# Reading a nanobody interface with TsaE

The target is TsaE from Gammaproteobacteria, a protein involved in making the tRNA modification threonylcarbamoyladenosine. The site lies near its N-terminus, where a helix meets neighbouring strands and loops. The binder is a nanobody of 116 residues.

Target sequence: MKKYLPSTEATEQFGAALWTLLPEKGVIFLQGDLGMGKTTLVRGFLRASGFKGAVKSPTFTLVEEYTLGERKIFHFDLYRLNDPEELEWIGIRDYFEQNCLCFIEWAERGTGFLPQPELIISLTAEGLGRNIRFNTVSHD

Starting nanobody: QVQLQESGGGLVQAGGSLRLSCAASGNISGIDVVGWYRQAPGKEREFVAGIFGDFTTYADSVKGRFTISRDNAKNTVYLQMNSLKPEDTAVYYCAAYDDDSYSIYWGQGTQVTVSS

Here is the predicted structure of the unmutated complex.
């Protein structure tokens, strides 16, 4: 399934819709090159949840945590990950055991240390906008 | 503009089955991001099941008992509910993302009552 997002505002609005549409718990991989709107999508999602603070890419921090009552949203960016074993040092498995929704950018850098995602969301350039695709992890 | 209409609710005994339908109408060019939600009296609305293109997902409380499916020819999404329990009693809503408005539309809801 593929949808066109003509602007940054449309990407944020689609992210906001995901707050309503996604389950409260799970792992979601975000794919796309730098600047394709992965963090913009997460920003829209978090704005719809009622979060008021700044939403920054976790490129340098590895993970950003957002607490919304008893729910947690984790936003990972593995772009700067040099060794997948670093994920064990931060206790990554403990994140996935919580009642949380996890967005993971650059998940291929963590191969061998991440769970199978519930959903893969891919963003690619098209003209002045972006195409967003929803992909399943399992094939029949 | 998309309009959603739920149907198929009713009263059923525990262990029984119901199939809910969410029919989409209006200016539809593809509703492939759809979810089912429910709200019991005095509780917050909660996610039940979702279909996003070919991807399906379920809340833990219904996994293995409920199945979401789509009939593209009828612009309709179904929720097959088996092995119903009293705690499944709620108003069930469908919601869909509309490509033209970049917005979510909600149905009016259908009551499901499961008696012991």
């Amino acid at each position: 399934m593929k949808k066109y997002l003509p602007s940054t505002e449309a990407t944020e609005q689609f992210g906001a819709a995901l707050w309503t549409l996604l389950p409260e718990k799970g792992v979601i991989f975000l794919q796309g090159d730098l600047g394709m709107g992965k963090t913009t999508l997460v920003r829209g999602f978090l704005r719809a949840s009622g979060f008021k603070g700044a939403v920054k890419s976790p490129t340098f921090t590895l993970v950003e945590e957002y607490t919304l009552g008893e729910r947690k949203i984790f936003h990972f960016d593995l772009y700067r990950l040099n060794d997948p074993e670093e994920l064990e040092w931060i206790g990554i498995r403990d994140y996935f055991e919580q009642n949380c929704l996890c967005f993971i950018e650059w998940a291929e850098r963590g191969t061998g240390f991440l769970p199978q995602p519930e959903l893969i969301i891919s963003l690619t350039a098209e003209g002045l906008g972006r195409n967003i695709r929803f992909n399943t992890v399992s094939h029949d | 503009q998309v309009q959603l209409q739920e149907s198929g609710g009713g009263l059923v005994q525990a262990g029984g089955s119901l199939r809910l339908s969410c029919a989409a109408s209006g200016n539809i060019s593809g509703i492939d991001v759809v979810g089912w939600y429910r709200q019991a009296p005095g509780k917050e609305r909660e996610f039940v099941a979702g279909i996003f293109g070919d991807f399906t997902t379920y809340a833990d409380s219904v996994k293995g008992r409920f199945t979401i499916s789509r009939d593209n020819a009828k612009n309709t999404v179904y929720l097959q509910m088996n092995s119903l329990k009293p705690e499944d009693t709620a108003v069930y809503y469908c919601a869909a993302y509309d490509d033209d408005s970049y917005s979510i539309y909600w149905g009016q809801g259908t009551q499901v009552t499961v008696s012991s």

Numbering runs sequentially along each chain rather than by an antibody scheme. Every structure and outcome here is a computed prediction, and no binding has been measured. Each mutant is built from and compared with the reference, the best design so far. All substitutions are in the binder.

## CDR3 and the neighbouring loops

In CDR3, Y97 rests against the target's K3, F14 and A17. What does Y97E do?

Result: The mutant ranks lower, and its position on the target is uncertain. Glutamate might pair with the target's K3, but it probably cannot replace a ring lying against nonpolar side chains.

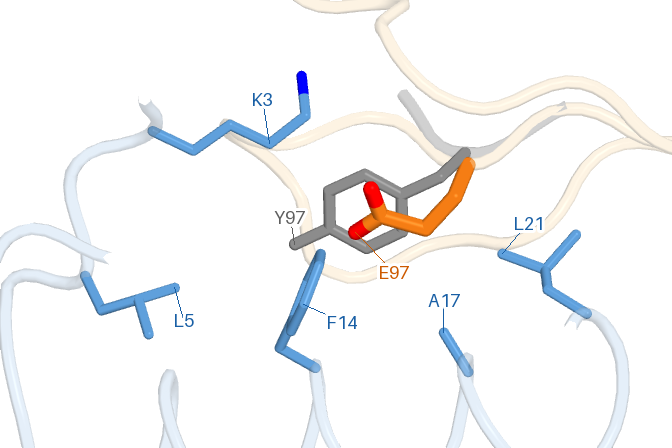
Y97E, laid onto the earlier design's pose, with the old side chain gray, the new one orange and target residues K3, F14 and A17 blue. Each close-up shows one of several predicted models, with close polar atoms joined by dashes; some don't hold up in repeat predictions, and the text doesn't count them.

D54 in CDR2 only grazes the target's T136. How does D54S compare?

Result: The ranking is essentially unchanged, so D54 stays. Serine makes no lasting contact, while the binder's Y102 picks up the target's Q13. The acid seems to contribute little.

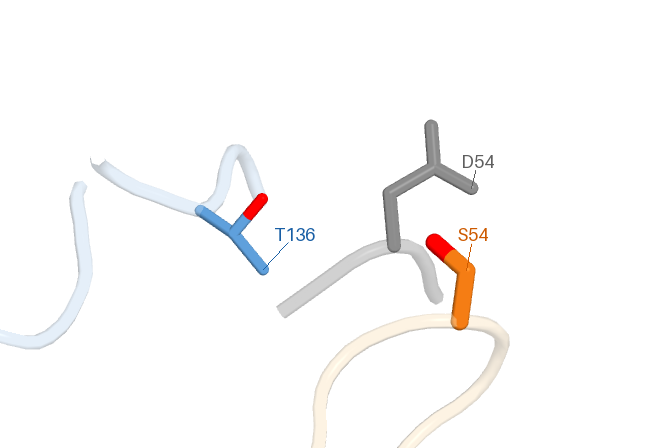
D54S beside target residue T136.

Next door, G53 brushes the target's M1. What follows from G53Y?

Result: This is a poorer predicted binder, with no reliable placement. The loop may lack room for a ring, or may need glycine's backbone freedom.

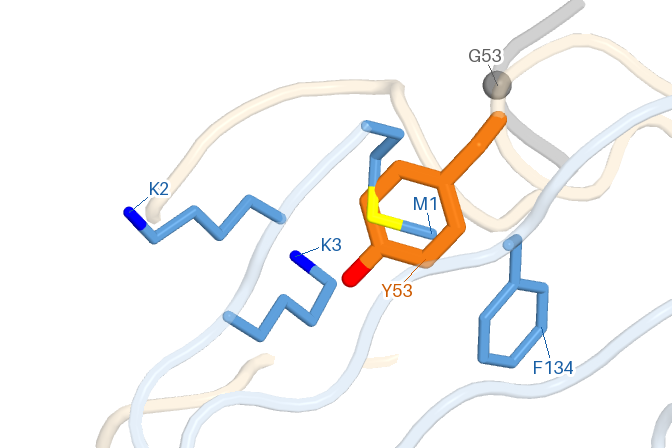
G53Y, laid onto the earlier design's pose, near target residues M1, K2, K3 and F134.

F52 in CDR2 lies against the target's L21, L22 and F134. How does F52Q fare?

Result: It is predicted to bind more weakly, and its pose is doubtful. A polar amide is probably a poor partner for this hydrophobic cluster.

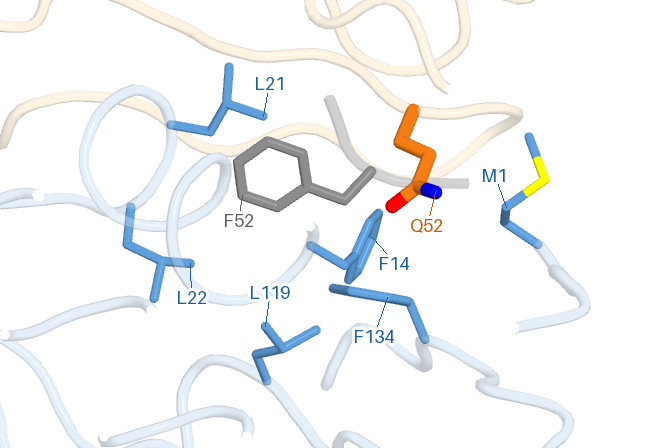
F52Q among target residues L21, L22 and F134.

D32 in CDR1 forms a salt bridge with the target's K3, and F55 in CDR2 contacts the target's E118, L119 and T136. What happens with D32V and F55R together?

Result: The pair ranks lower and cannot be placed with confidence. Valine cannot form the salt bridge, a plausible cost, but the two effects are not separated here.

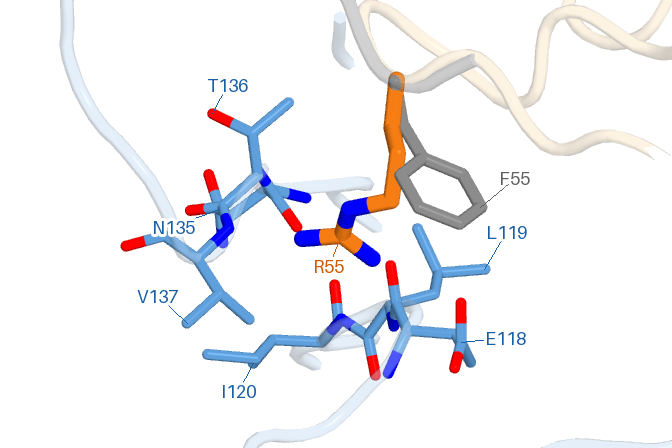
F55R, laid onto the earlier design's pose, near target residues E118, L119 and T136.

## The target's helix and the strand edge

G50 in CDR2 has no persistent contact with the target. What is the effect of G50I?

Result: The mutant ranks far higher and becomes the reference. I50 meets the target's L21, plausibly filling a space that glycine leaves empty. The interface also shifts: the binder's Y102 gains the target's Q13, F52 leaves the target's L21, and framework Y37 loses both its packing against the target's T20 and its hydrogen bond to that residue's backbone.

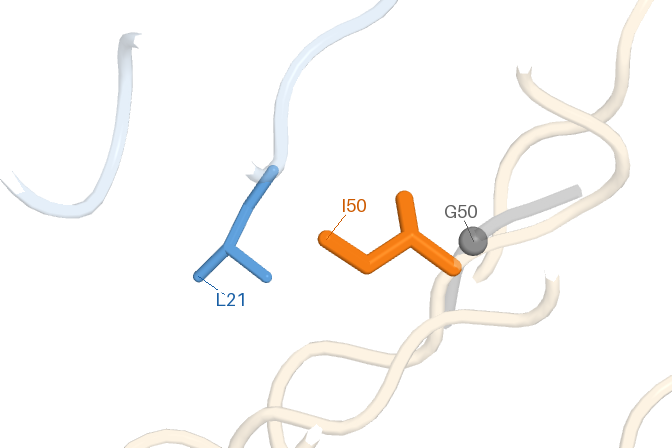
G50I next to target residue L21.

Y102 in CDR3 now touches the target's A10 and Q13. Does Y102F make a difference?

Result: The two designs rank about level, and Y102 stays. Phenylalanine keeps both contacts, so the hydroxyl appears dispensable. Elsewhere, the binder's F52 loses the target's L22.

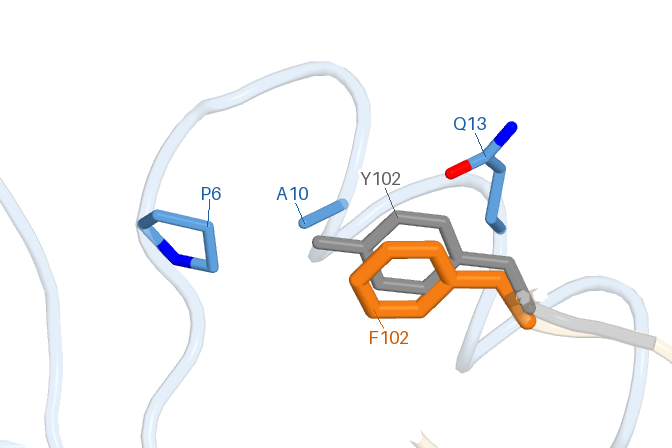
Y102F with target residues P6, A10 and Q13.

In this reference, F55 sits against the target's N135 and T136, and Y97 against the target's F14 and A17. Where does combining F55L with Y97G lead?

Result: Predicted binding is far weaker, with no dependable pose. Removing the whole side chain at 97 is a likely cause, given Y97E, though the leucine may contribute.

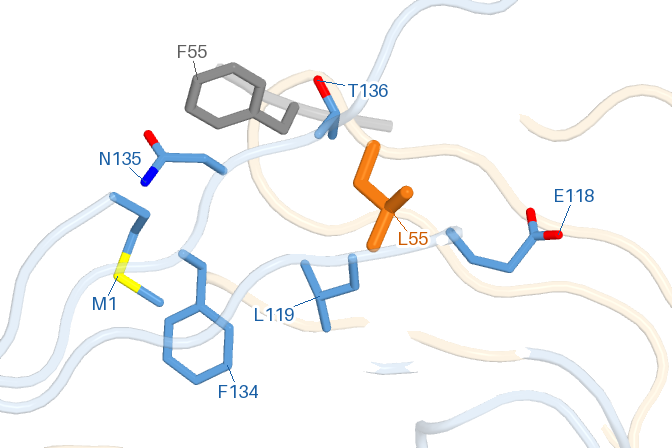
F55L near target residues F134, N135 and T136.

I104 in CDR3 nestles against A17, T20 and L21 on the target's helix. What about I104F?

Result: The ranking falls a long way, and the binder's placement becomes uncertain. Both side chains are hydrophobic, so the likely issue is shape: a rigid ring may not fit where branched isoleucine does.

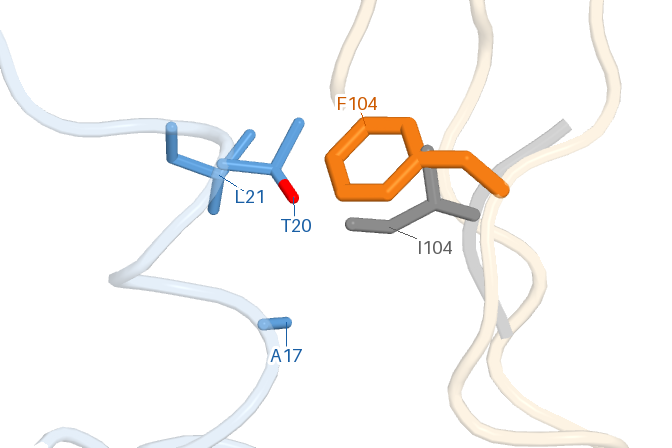
I104F facing target residues A17, T20 and L21.

I50 contacts the target's L21, while Y97 covers the target's F14 and A17. How do I50G and Y97F perform together?

Result: They make a much poorer predicted binder. F97 keeps both of tyrosine's contacts, but G50 holds none. The binder's F52 trades the target's L18 for L21, V33 loses the target's M1, and T57 gains a hydrogen bond to the target's E118. Undoing G50I could explain the fall, so it says little about the tyrosine hydroxyl.

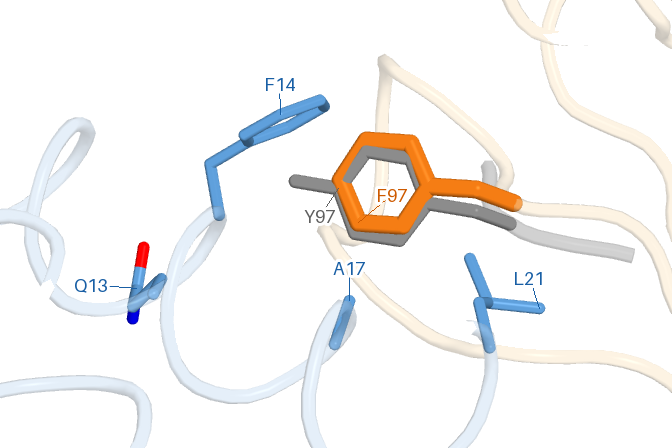
Y97F with target residues F14, A17 and L21.

F55 lies by the target's N135 and T136, at the end of a strand. What does F55Y change?

Result: Predicted binding is about the same, and F55 is retained. Tyrosine contacts the target's E118, L119 and T136, apparently exchanging one set of neighbours for an equally useful one.

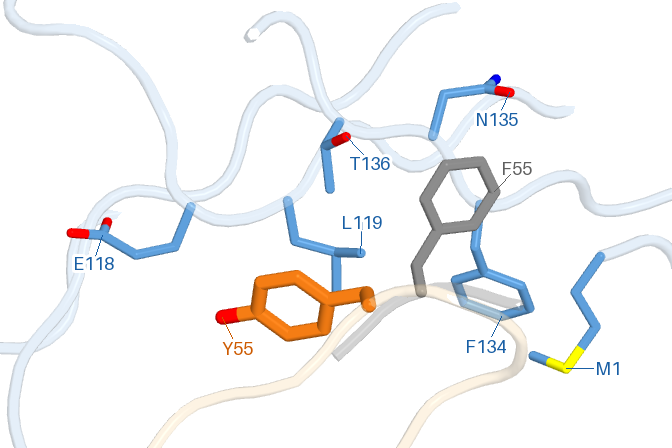
F55Y near target residues E118, L119, N135 and T136.

Starting from the same F55 contacts, how does F55R behave on its own?

Result: It ranks alongside the reference, which is kept. Arginine hydrogen-bonds to the backbone of the target's E118 and still touches N135, so this position seems tolerant. That casts suspicion on D32V in the earlier pair, although that mutant also lacked I50.

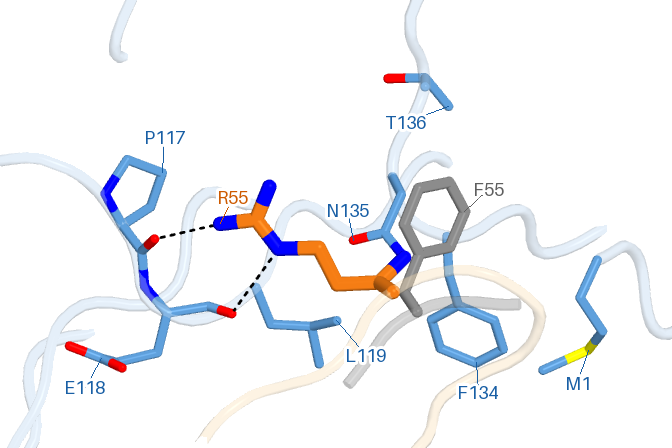
F55R near target residues E118, N135 and T136.

## CDR3 and the loops around the target's L21

A95, at the base of CDR3, makes only glancing contact with the target's L21. What comes of A95Y?

Result: The mutant ranks far lower and has no well-defined pose. Tyrosine probably crowds the interface or the nanobody's own side chains. A light contact need not mean there is spare room.

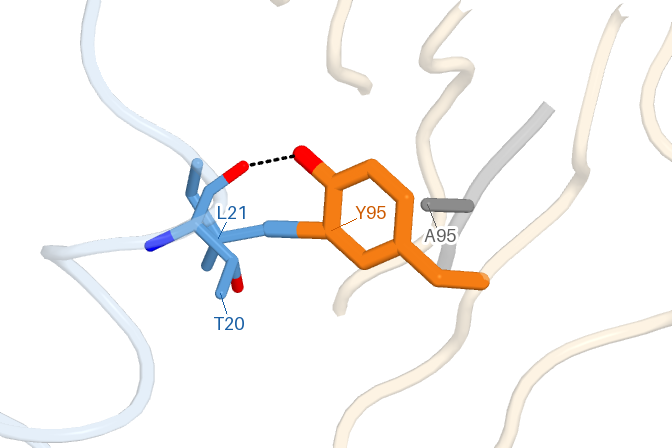
A95Y beside target residues T20 and L21.

Returning to I104, which meets the target's A17, T20 and L21, how does I104T compare?

Result: It is predicted to bind more weakly. Threonine only skims the target's A17 and T20. The binder's V33 loses the target's M1, while F52 gives up the target's L18 and L22 and gains K3. With phenylalanine also ranking lower, this spot seems to suit a medium-sized aliphatic side chain.

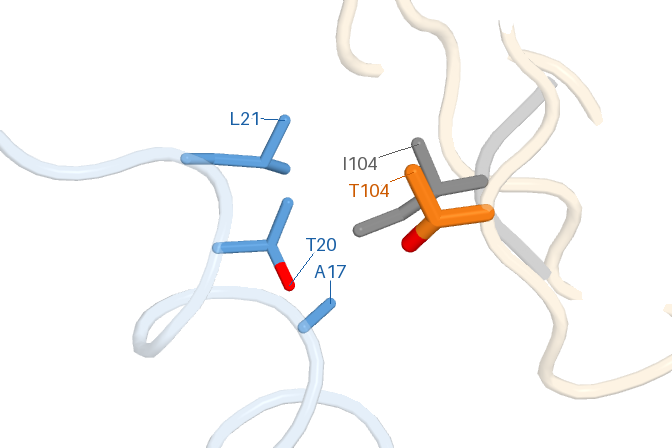
I104T facing target residues A17, T20 and L21.

Y97 lies over the target's F14 and A17. What is the outcome of Y97K?

Result: Lysine gives a far poorer predicted binder, whose placement is unresolved. Both charges have now ranked below tyrosine, suggesting that this nonpolar patch prefers an uncharged ring.

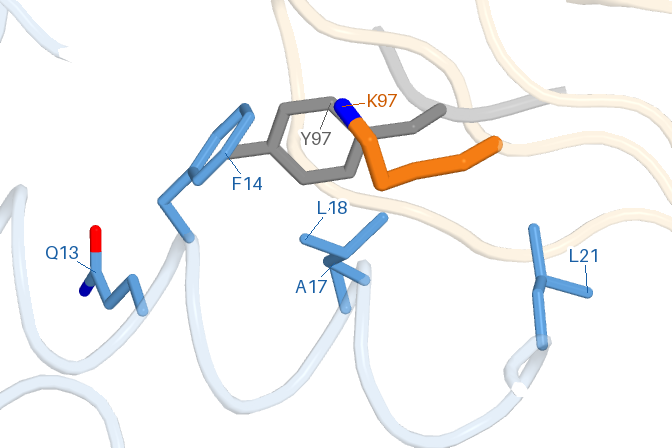
Y97K near target residues F14, A17 and L21.

I28 in CDR1 has no regular partner on the target, whereas I50 touches the target's L21. How does I28T with I50G rank?

Result: It ranks lower, and neither new residue holds a contact. The binder's Y37 moves from the target's L21 back to T20, restoring the backbone hydrogen bond, and F52 swaps the target's L18 for L21. These echo the starting interface, so losing I50 is the likelier cause.

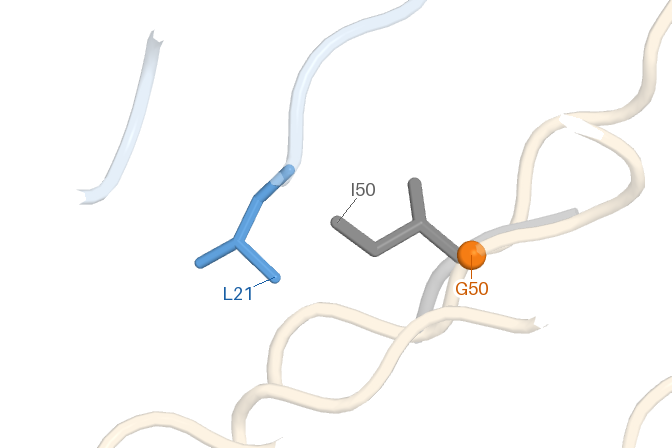
I50G next to target residue L21.

## CDR2 and the rim of the site

F52 contacts the target's L18, L22, L119 and F134, and Y102 the target's A10 and Q13. What do F52W and Y102H do together?

Result: The mutant is predicted to bind more tightly and takes over as the reference. W52 spans the target's M1, K3, F14, I132, R133 and F134, while H102 lies against the target's Q13 and hydrogen-bonds to it. The binder's V33 gains the target's F14 and L21, and F47 forms a backbone hydrogen bond with the target's E24. The binder's D32 and V33 lose the target's M1, and I50 loses the target's L21. The broader ring, the new hydrogen bonds or both may help; neither substitution is tested alone.

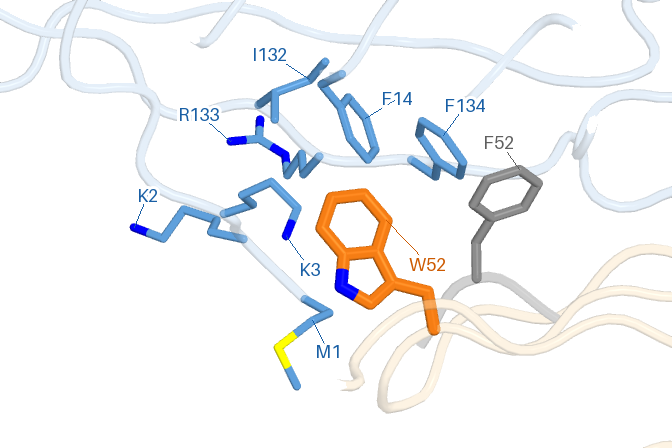
F52W among target residues M1, K3, F14, I132, R133 and F134.

T57 in CDR2 is now in marginal contact with the target's E118 and T136. What does T57L bring?

Result: It is a better predicted binder and is carried forward. Leucine settles against the target's P23, whose nonpolar ring probably suits it better than it suits threonine. The binder's Y97 also gains the target's L21, while V33 loses the target's F14 and I50 loses the target's F134.

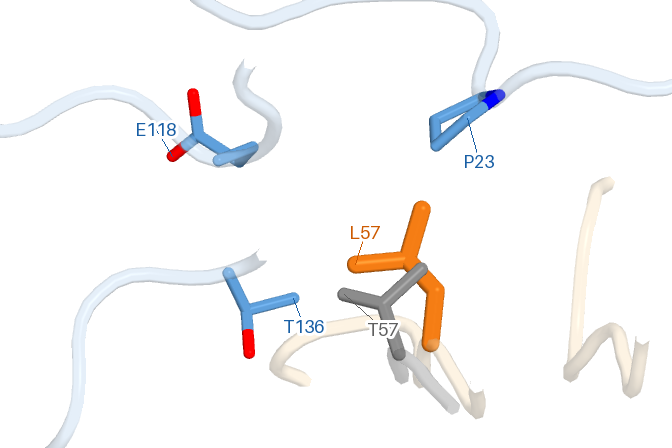
T57L with target residues P23, E118 and T136.

## The interface as a whole

The best design carries G50I, F52W, T57L and Y102H. It ranks far above the starting nanobody, and its interface is predicted with confidence.

Final nanobody: QVQLQESGGGLVQAGGSLRLSCAASGNISGIDVVGWYRQAPGKEREFVAIIWGDFTLYADSVKGRFTISRDNAKNTVYLQMNSLKPEDTAVYYCAAYDDDSHSIYWGQGTQVTVSS

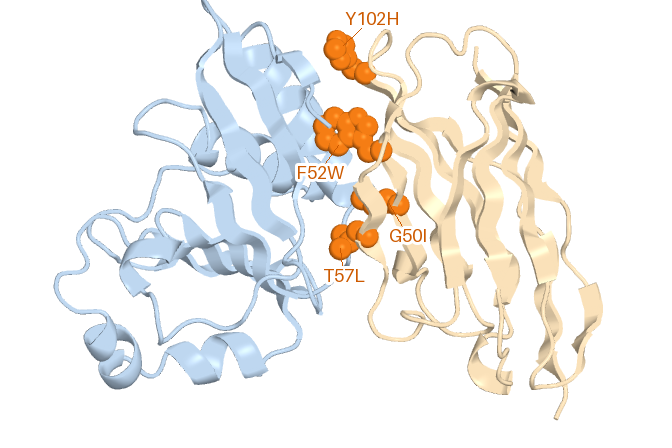
The final complex, with the target pale blue, the binder pale orange and the side chains that differ from the start as orange spheres.

The predictions favor hydrophobic cover over the target's F14, A17, T20 and L21. In the binder, that means an aromatic ring at 97 and isoleucine at 104, flanked by V33, Y37 and W106. Isoleucine at 50 gives the largest single gain, though it has no clear target contact in the final model, so its role there may be indirect.

Beside the helix, they favor a large aromatic at binder position 52, reaching the target's N-terminus, F14 and F134, and leucine at 57, joining F47 against the target's P23. Polar contacts line the edge: the binder's D32 and D99 form salt bridges with the target's K3, and H102 hydrogen-bonds to the target's Q13, though neither feature is tested in isolation. Binder positions 54 and 55 appear more permissive. The binder's D60 remains near the target's like-charged E118, a possible repulsion that is untested.

The changes to avoid, according to the predictions, are a charge at 97, glutamine at 52, a return to glycine at 50, tyrosine in place of the small residues at 53 and 95, and either a bulky ring or a small polar side chain at 104.